The binder covers a patch of loops, with an adjoining strand and parts of helices, on an HTH iclR-type domain-containing protein from Lachnospiraceae. This surface mixes aromatic and other nonpolar side chains with acidic groups and exposed backbone.

The target sequence, which may be a single domain of the protein: MELNRTDYIILKLLKKKKCTSFFEGMTLQEIMDVTQTTRPTTYRKMMNMKEMGYVEKGCKSIQADTFYLLDKGINFIERKGEVEHD

The starting design, a 94-residue minibinder: NNVNEEFEITAFRRDPETGELVPVTVRVKREGDVLTFDIEGRILKVRPPRPSKRFVRNVTGFLAGQIHEARSIEEAIEKAAETYRKHGFRVLEV

The predicted pose of the binder on its target:
Amino acid sequence: MELNRTDYIILKLLKKKKCTSFFEGMTLQEIMDVTQTTRPTTYRKMMNMKEMGYVEKGCKSIQADTFYLLDKGINFIERKGEVEHD
Amino acid sequence: NNVNEEFEITAFRRDPETGELVPVTVRVKREGDVLTFDIEGRILKVRPPRPSKRFVRNVTGFLAGQIHEARSIEEAIEKAAETYRKHGFRVLEV
Repeated sequence: MELNRTDYIILKLLKKKKCTSFFEGMTLQEIMDVTQTTRPTTYRKMMNMKEMGYVEKGCKSIQADTFYLLDKGINFIERKGEVEHD
Repeated sequence: NNVNEEFEITAFRRDPETGELVPVTVRVKREGDVLTFDIEGRILKVRPPRPSKRFVRNVTGFLAGQIHEARSIEEAIEKAAETYRKHGFRVLEV
């Protein structure tokens, strides 16, 4: 139920790349290129964060799922960033 | 001609009678905030609500997925346009 460091990296990446709407998500491969985690592990993380309400599935790009950040995820990262920078 | 971005992709349409995958060339052009898709001579022109460089690839990939699943190119365009409208695109030409 808690987010680990890799999960925070993914959420920060999605926010930095402004992946915040249905057509502006990142593919699993794009996320993996940054996290260097395996495809099954990364998929489990995305589905867990989706269940927790931080992300949602965007459009399918050809056959690839994309993922984008929901308001809960944006607010979470904004609050976390304020604490870490102070 | 103020073309910001122009490329093509190969989509694959499933032939409903044979089940074979048939290649379909999709030419994509972005001119400012307008995207034009040319699918074997059929034009789909849209204006996204907030164009960004990331979404051009995703929007194109979505159309390619519709071409794969549809019974015809016309059906793919109709279904894609419906989804684009739901997400705030203005459909300028079909």

At the start, binder F55, V59, F62, Y84, H87 and F89 gather around target F23. Binder R54 and R57 form salt bridges with target E30, while binder N58 and G61 hydrogen-bond to the target's backbone.

All structures and binding outcomes here are predictions, with no measured affinities behind them. Each candidate makes substitutions in the baseline, the best binder so far.

## Candidate 1

What happens with G to D at position 61 and H to I at position 68, both in the binder's first helix?

The pair is predicted to be severely damaging. In the baseline, binder G61 makes a backbone-to-backbone hydrogen bond with target I62, and binder H68 grazes target Q63. The altered binder cannot be placed reliably on the target, so there are no new contacts to interpret. Neither substitution is kept.

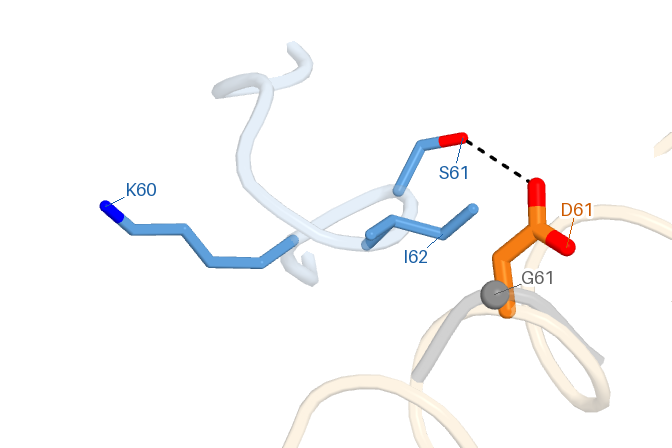
G to D at position 61, with the old residue in gray, the new side chain in orange, and target K60, S61 and I62 in blue. Each close-up shows one of several predicted models, with close polar atoms joined by dashes; the description keeps to bonds found in a majority of the models.

## Candidate 2

What does G to D at position 61 do alone?

It is predicted to be tolerated, and the baseline stays. Aspartate preserves the backbone bond with target I62, rests against target S61 and I62, and hydrogen-bonds to that serine, all without a clear gain. The previous damage therefore seems to involve isoleucine at binder position 68, either alone or combined with the aspartate.

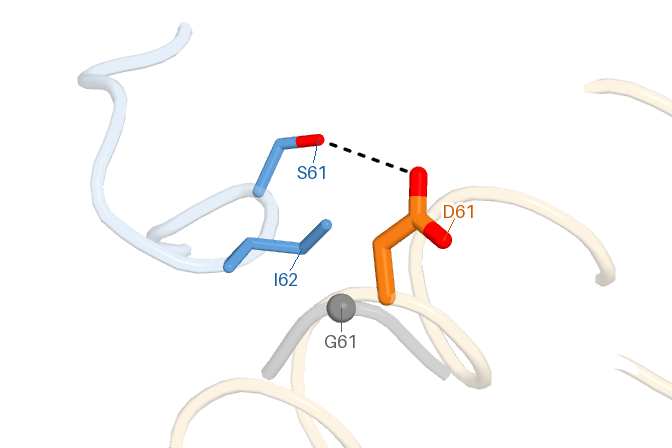
G to D at position 61, beside target S61 and I62.

## Candidate 3

How do S to H at position 52, in a loop, and G to V at position 61 fare?

The modelled interaction gets weaker, and both are dropped. Where serine only brushed target E24, histidine lies against it and hydrogen-bonds to the backbone of target K17. Valine touches target S61, but the backbone bond with target I62 disappears. A side chain branched so near the helix backbone may hinder that close approach, though neither substitution is tested separately.

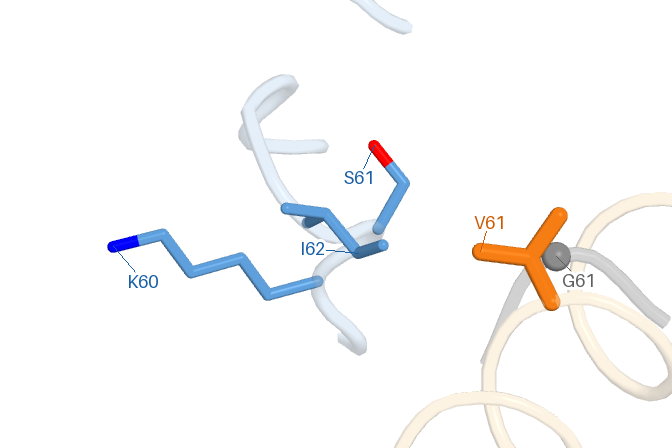
G to V at position 61, with target K60, S61 and I62.

## Candidate 4

And G to N at position 61?

This is predicted to be advantageous, and binder N61 enters the baseline. Asparagine retains glycine's backbone bond with target I62, adds a hydrogen bond to target S61 and fits against both residues. Binder R54 gains a hydrogen bond to the backbone of target G25, while binder N58 loses touch with target C59.

Aspartate makes the same contacts, so the difference may lie in charge: a neutral amide generally costs less to withdraw from water than a carboxylate.

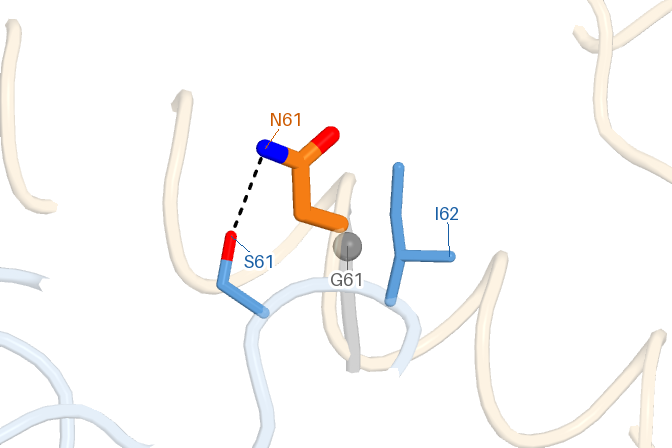
G to N at position 61, next to target S61 and I62.

## Candidate 5

What follows from A to R at position 64 and E to F at position 69, further along the first helix?

The calculation disfavors the pair, so the baseline stands. Arginine turns a glancing contact with target I62 into a fuller one, and phenylalanine does likewise at target Q63. These contacts do not explain the setback. The shift toward positive charge or the added bulk could contribute.

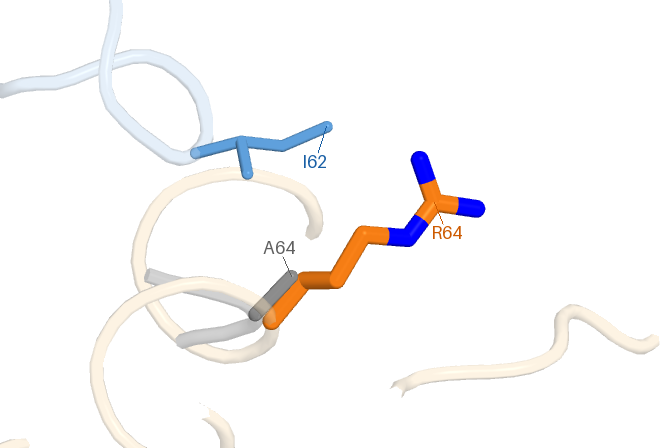
A to R at position 64, with target I62.

## Candidate 6

What is the effect of F to Y at position 55 with F to L at position 62, both in the first helix?

The modelled interface deteriorates, and neither is retained. Tyrosine keeps the old ring's contacts with target F23 and E24. Leucine still meets target F23 but no longer reaches target C59, and new polar contacts from binder R50 and S52 to target E24 do not compensate. Leucine may fill this nonpolar site less well than a ring, although tyrosine's hydroxyl could also carry a cost.

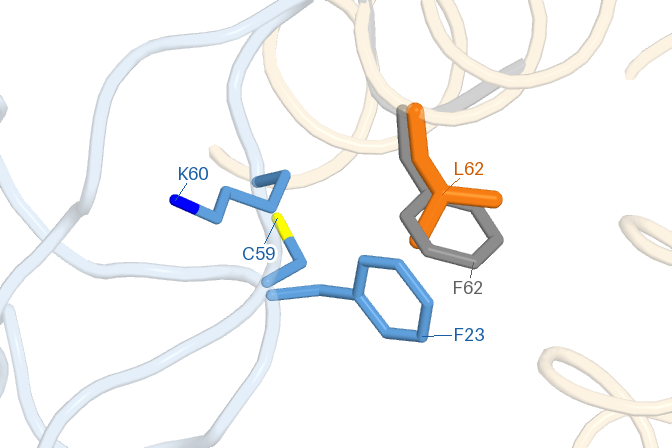
F to L at position 62, near target F23, C59 and K60.

## Candidate 7

How does the calculation treat A to V at position 64?

The modelled interaction is essentially unchanged, and alanine stays. Valine sits against target I62, which alanine hardly reaches. The nonpolar side chains are chemically compatible, but extra contact here appears to count for little.

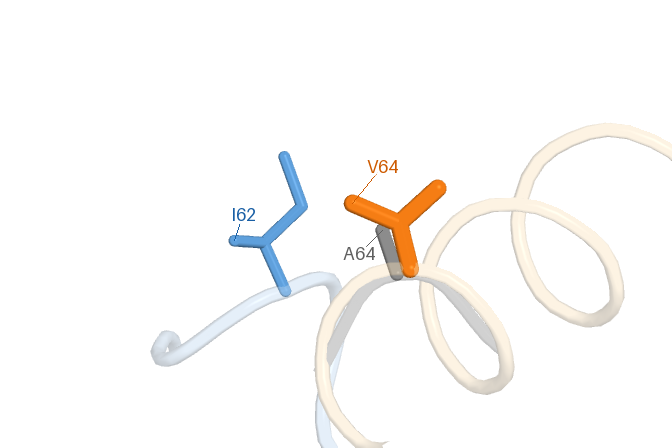
A to V at position 64, beside target I62.

## Candidate 8

What about F to V at position 62 together with H to R at position 68?

The combination is predicted to be damaging and is set aside. Valine touches target F23 and C59, as phenylalanine does, and arginine adds a hydrogen bond to the existing contact with target Q63. As with leucine, a smaller side chain at binder position 62 may cover the site less fully, but the arginine could share responsibility.

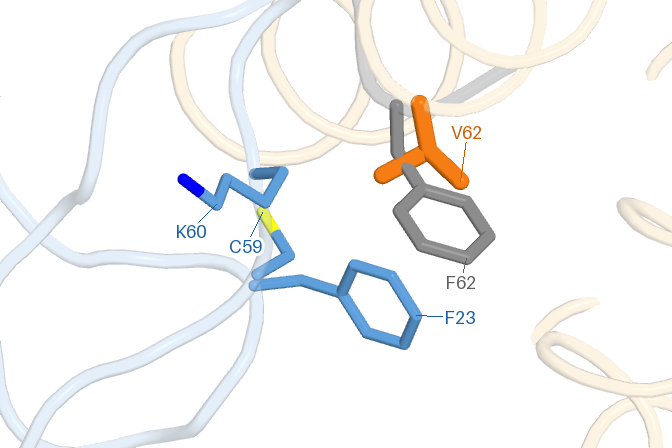
F to V at position 62, with target F23, C59 and K60.

## Candidate 9

What comes of N to Y at position 61 and, in the second helix, H to M at position 87?

The modelled interaction gets much weaker, and the baseline is retained. Tyrosine remains against target S61 and I62 but loses the hydrogen bonds to them, and binder R54 lets go of the backbone of target G25. Methionine keeps histidine's contacts with target F22 and F23. The lost bonds suggest that a bulky ring fits poorly at binder position 61, without clearing the methionine.

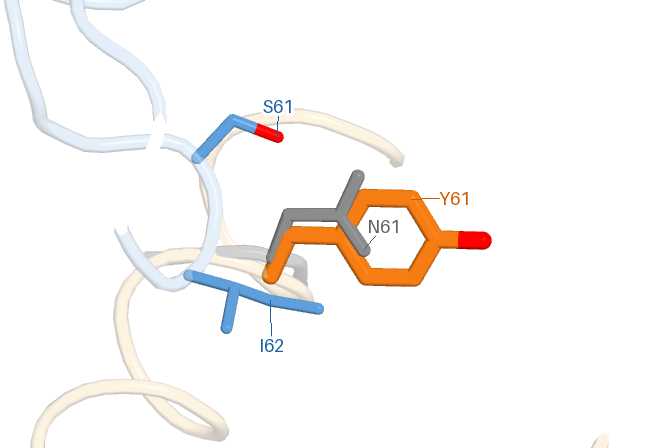
N to Y at position 61, alongside target S61 and I62.

## Candidate 10

How does the first helix take T to I at position 60 and H to L at position 68?

The modelled interface improves, and both join the baseline. Neither residue at binder position 60 makes lasting contact with the target, and leucine lies against target Q63 as histidine did. Elsewhere, binder S52 gains a hydrogen bond to target E24, and binder N58 regains target C59.

Both new residues generally suit a helix better than those they replace, so they may steady it, though their shares are unknown. Leucine also suits helices better than isoleucine, which might explain the contrast with candidate 1.

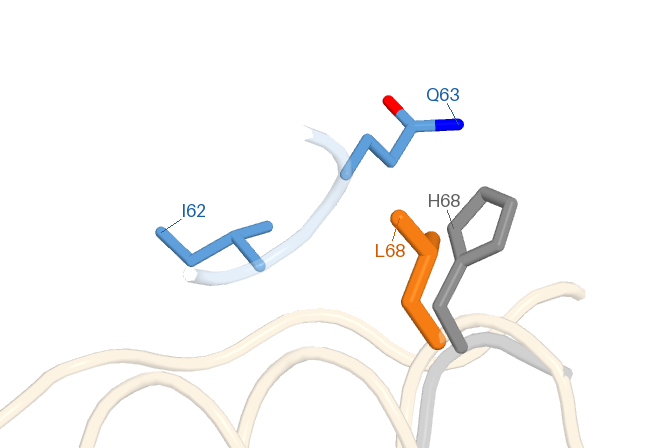
H to L at position 68, with target I62 and Q63.

## Candidate 11

What results from V to K at position 59 and F to R at position 62, in the same helix?

They are strongly disfavored by the calculation and are discarded. Both new side chains still reach target F23, and arginine also meets target C59, but they bring positive charges into a nonpolar cluster, which is probably costly. Binder R54 also loses its salt bridge with target E30 and its contacts with target C19 and E24, while binder F55 picks up target K18 and C19, suggesting a shifted helix.

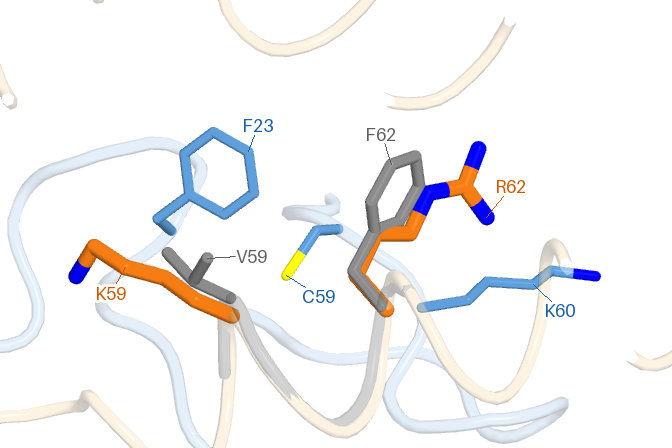
F to R at position 62 and V to K at position 59, with target F23, C59 and K60.

## Candidate 12

Where does S to T at position 52 leave the design?

The substitution is predicted to be tolerated but is not adopted. Threonine gives up serine's hydrogen bond and only skims target E24, while binder R50 forms a salt bridge with that glutamate. One polar contact from this loop may stand in for another.

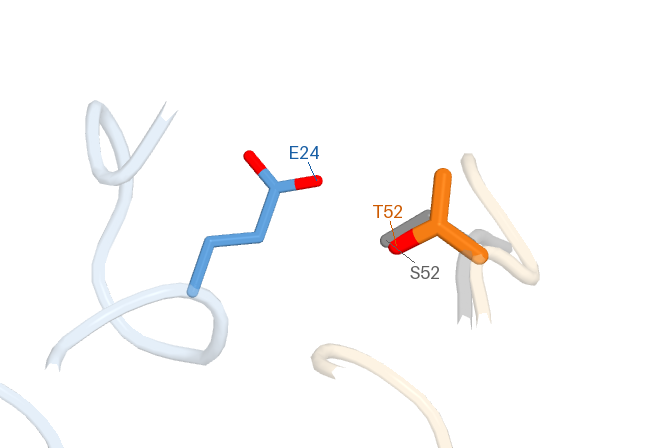
S to T at position 52, near target E24.

## Candidate 13

What do R to K at position 57 and N to M at position 58 do in the first helix?

The modelled interaction holds about level, so the baseline stays. Lysine does not maintain the salt bridge with target E30, and binder R54 loses its own as well. Methionine gives up hydrogen bonds to the backbone of target F23 and G25, but extends its contacts beyond target F23 and C59 to S61 and T66. Broader packing may offset the polar losses.

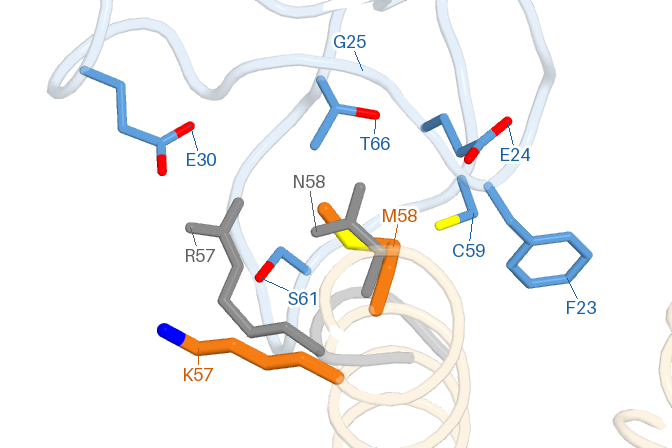
N to M at position 58 and R to K at position 57, among target residues including F23, G25, E30, C59 and T66.

## Candidate 14

How do P to L at position 48 and F to L at position 89, both in loops, turn out?

The calculation favors them, and both are carried forward. Binder position 48 has no persistent target contact before or after, and binder L89 meets target F23 as the ring did. Target E24 exchanges its hydrogen bond with binder S52 for a salt bridge with binder R50. A similar exchange brings no gain in candidate 12, so the contacts leave this result unexplained. Removing proline might relax the loop, or leucine might fit better beside target F23.

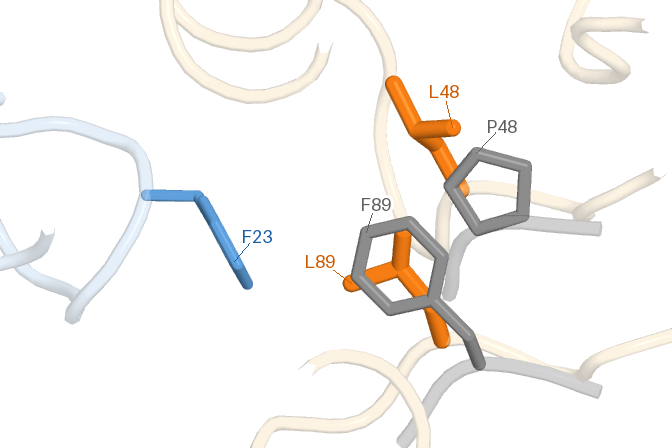
F to L at position 89 and P to L at position 48, with target F23.

## Candidate 15

What happens with L to Y at position 68?

The modelled interface neither improves nor deteriorates appreciably, and leucine remains. Either side chain rests against target Q63, and tyrosine's hydroxyl gains no hydrogen bond to the target. There seems to be room for a ring here, but no reward for it.

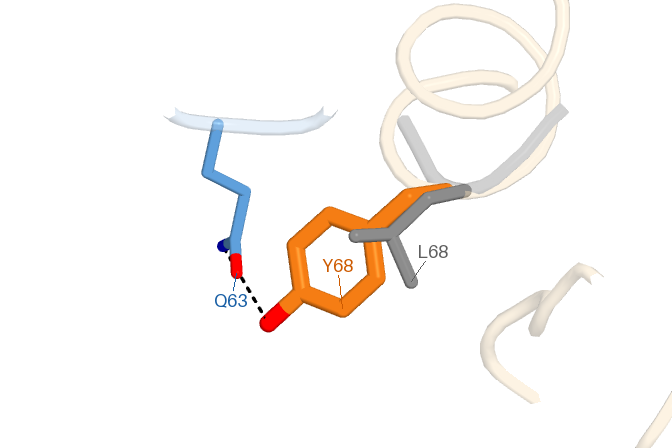
L to Y at position 68, beside target Q63.

## Candidate 16

What is the outcome of R to V at position 50 with N to Y at position 58?

The modelled interaction gets weaker, and neither is kept. Valine cannot replace arginine's salt bridge and scarcely reaches target E24. Tyrosine trades asparagine's bonds to the target backbone for a hydrogen bond to target E30 and added contact with target S61 and T66. New hydrogen bonds from binder S52, R54 and E69 do not make up the difference. The lost charge pair or the ring's bulk could be responsible.

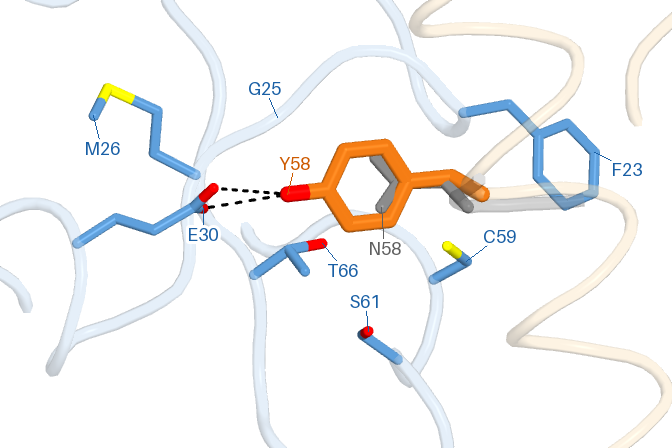
N to Y at position 58, among target residues including F23, G25, E30, C59, S61 and T66.

## What the predictions favor

The best design overall is candidate 14: NNVNEEFEITAFRRDPETGELVPVTVRVKREGDVLTFDIEGRILKVRLPRPSKRFVRNVINFLAGQILEARSIEEAIEKAAETYRKHGLRVLEV

It carries P to L at position 48, T to I at position 60, G to N at position 61, H to L at position 68 and F to L at position 89. Its interface is confidently modelled, and the calculation strongly favors it over the start.

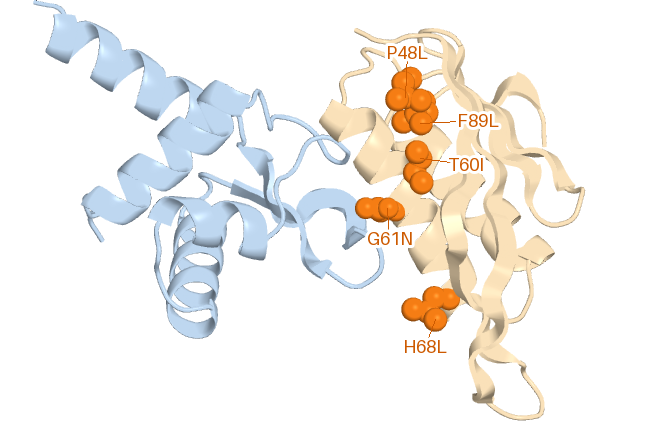
The final complex, with the target in pale blue, the binder in pale orange and side chains that differ from the start as orange spheres.

The predictions favor a largely nonpolar cradle for target F23, built from binder F55, V59, F62, Y84, H87 and L89, with binder T83 and H87 against target F22. At binder position 61 they favor asparagine, a small, neutral, polar residue that bonds to target S61 while preserving the backbone link to target I62. Leucine or tyrosine suits binder position 68, against target Q63.

In the favored design, binder R50 pairs with target E24, binder R54 and R57 pair with target E30, and binder N58 bonds to the target backbone, although broader packing appears able to replace some of these polar contacts. Binder L48 and I60 may help indirectly, but neither is tested alone.

The cautions all come from paired substitutions and are correspondingly less certain. The predictions disfavor designs that put positive charges at binder positions 59 and 62, replace the ring of binder F62 with something smaller, place isoleucine at position 68, or lose the backbone bond to target I62 with valine or tyrosine at binder position 61.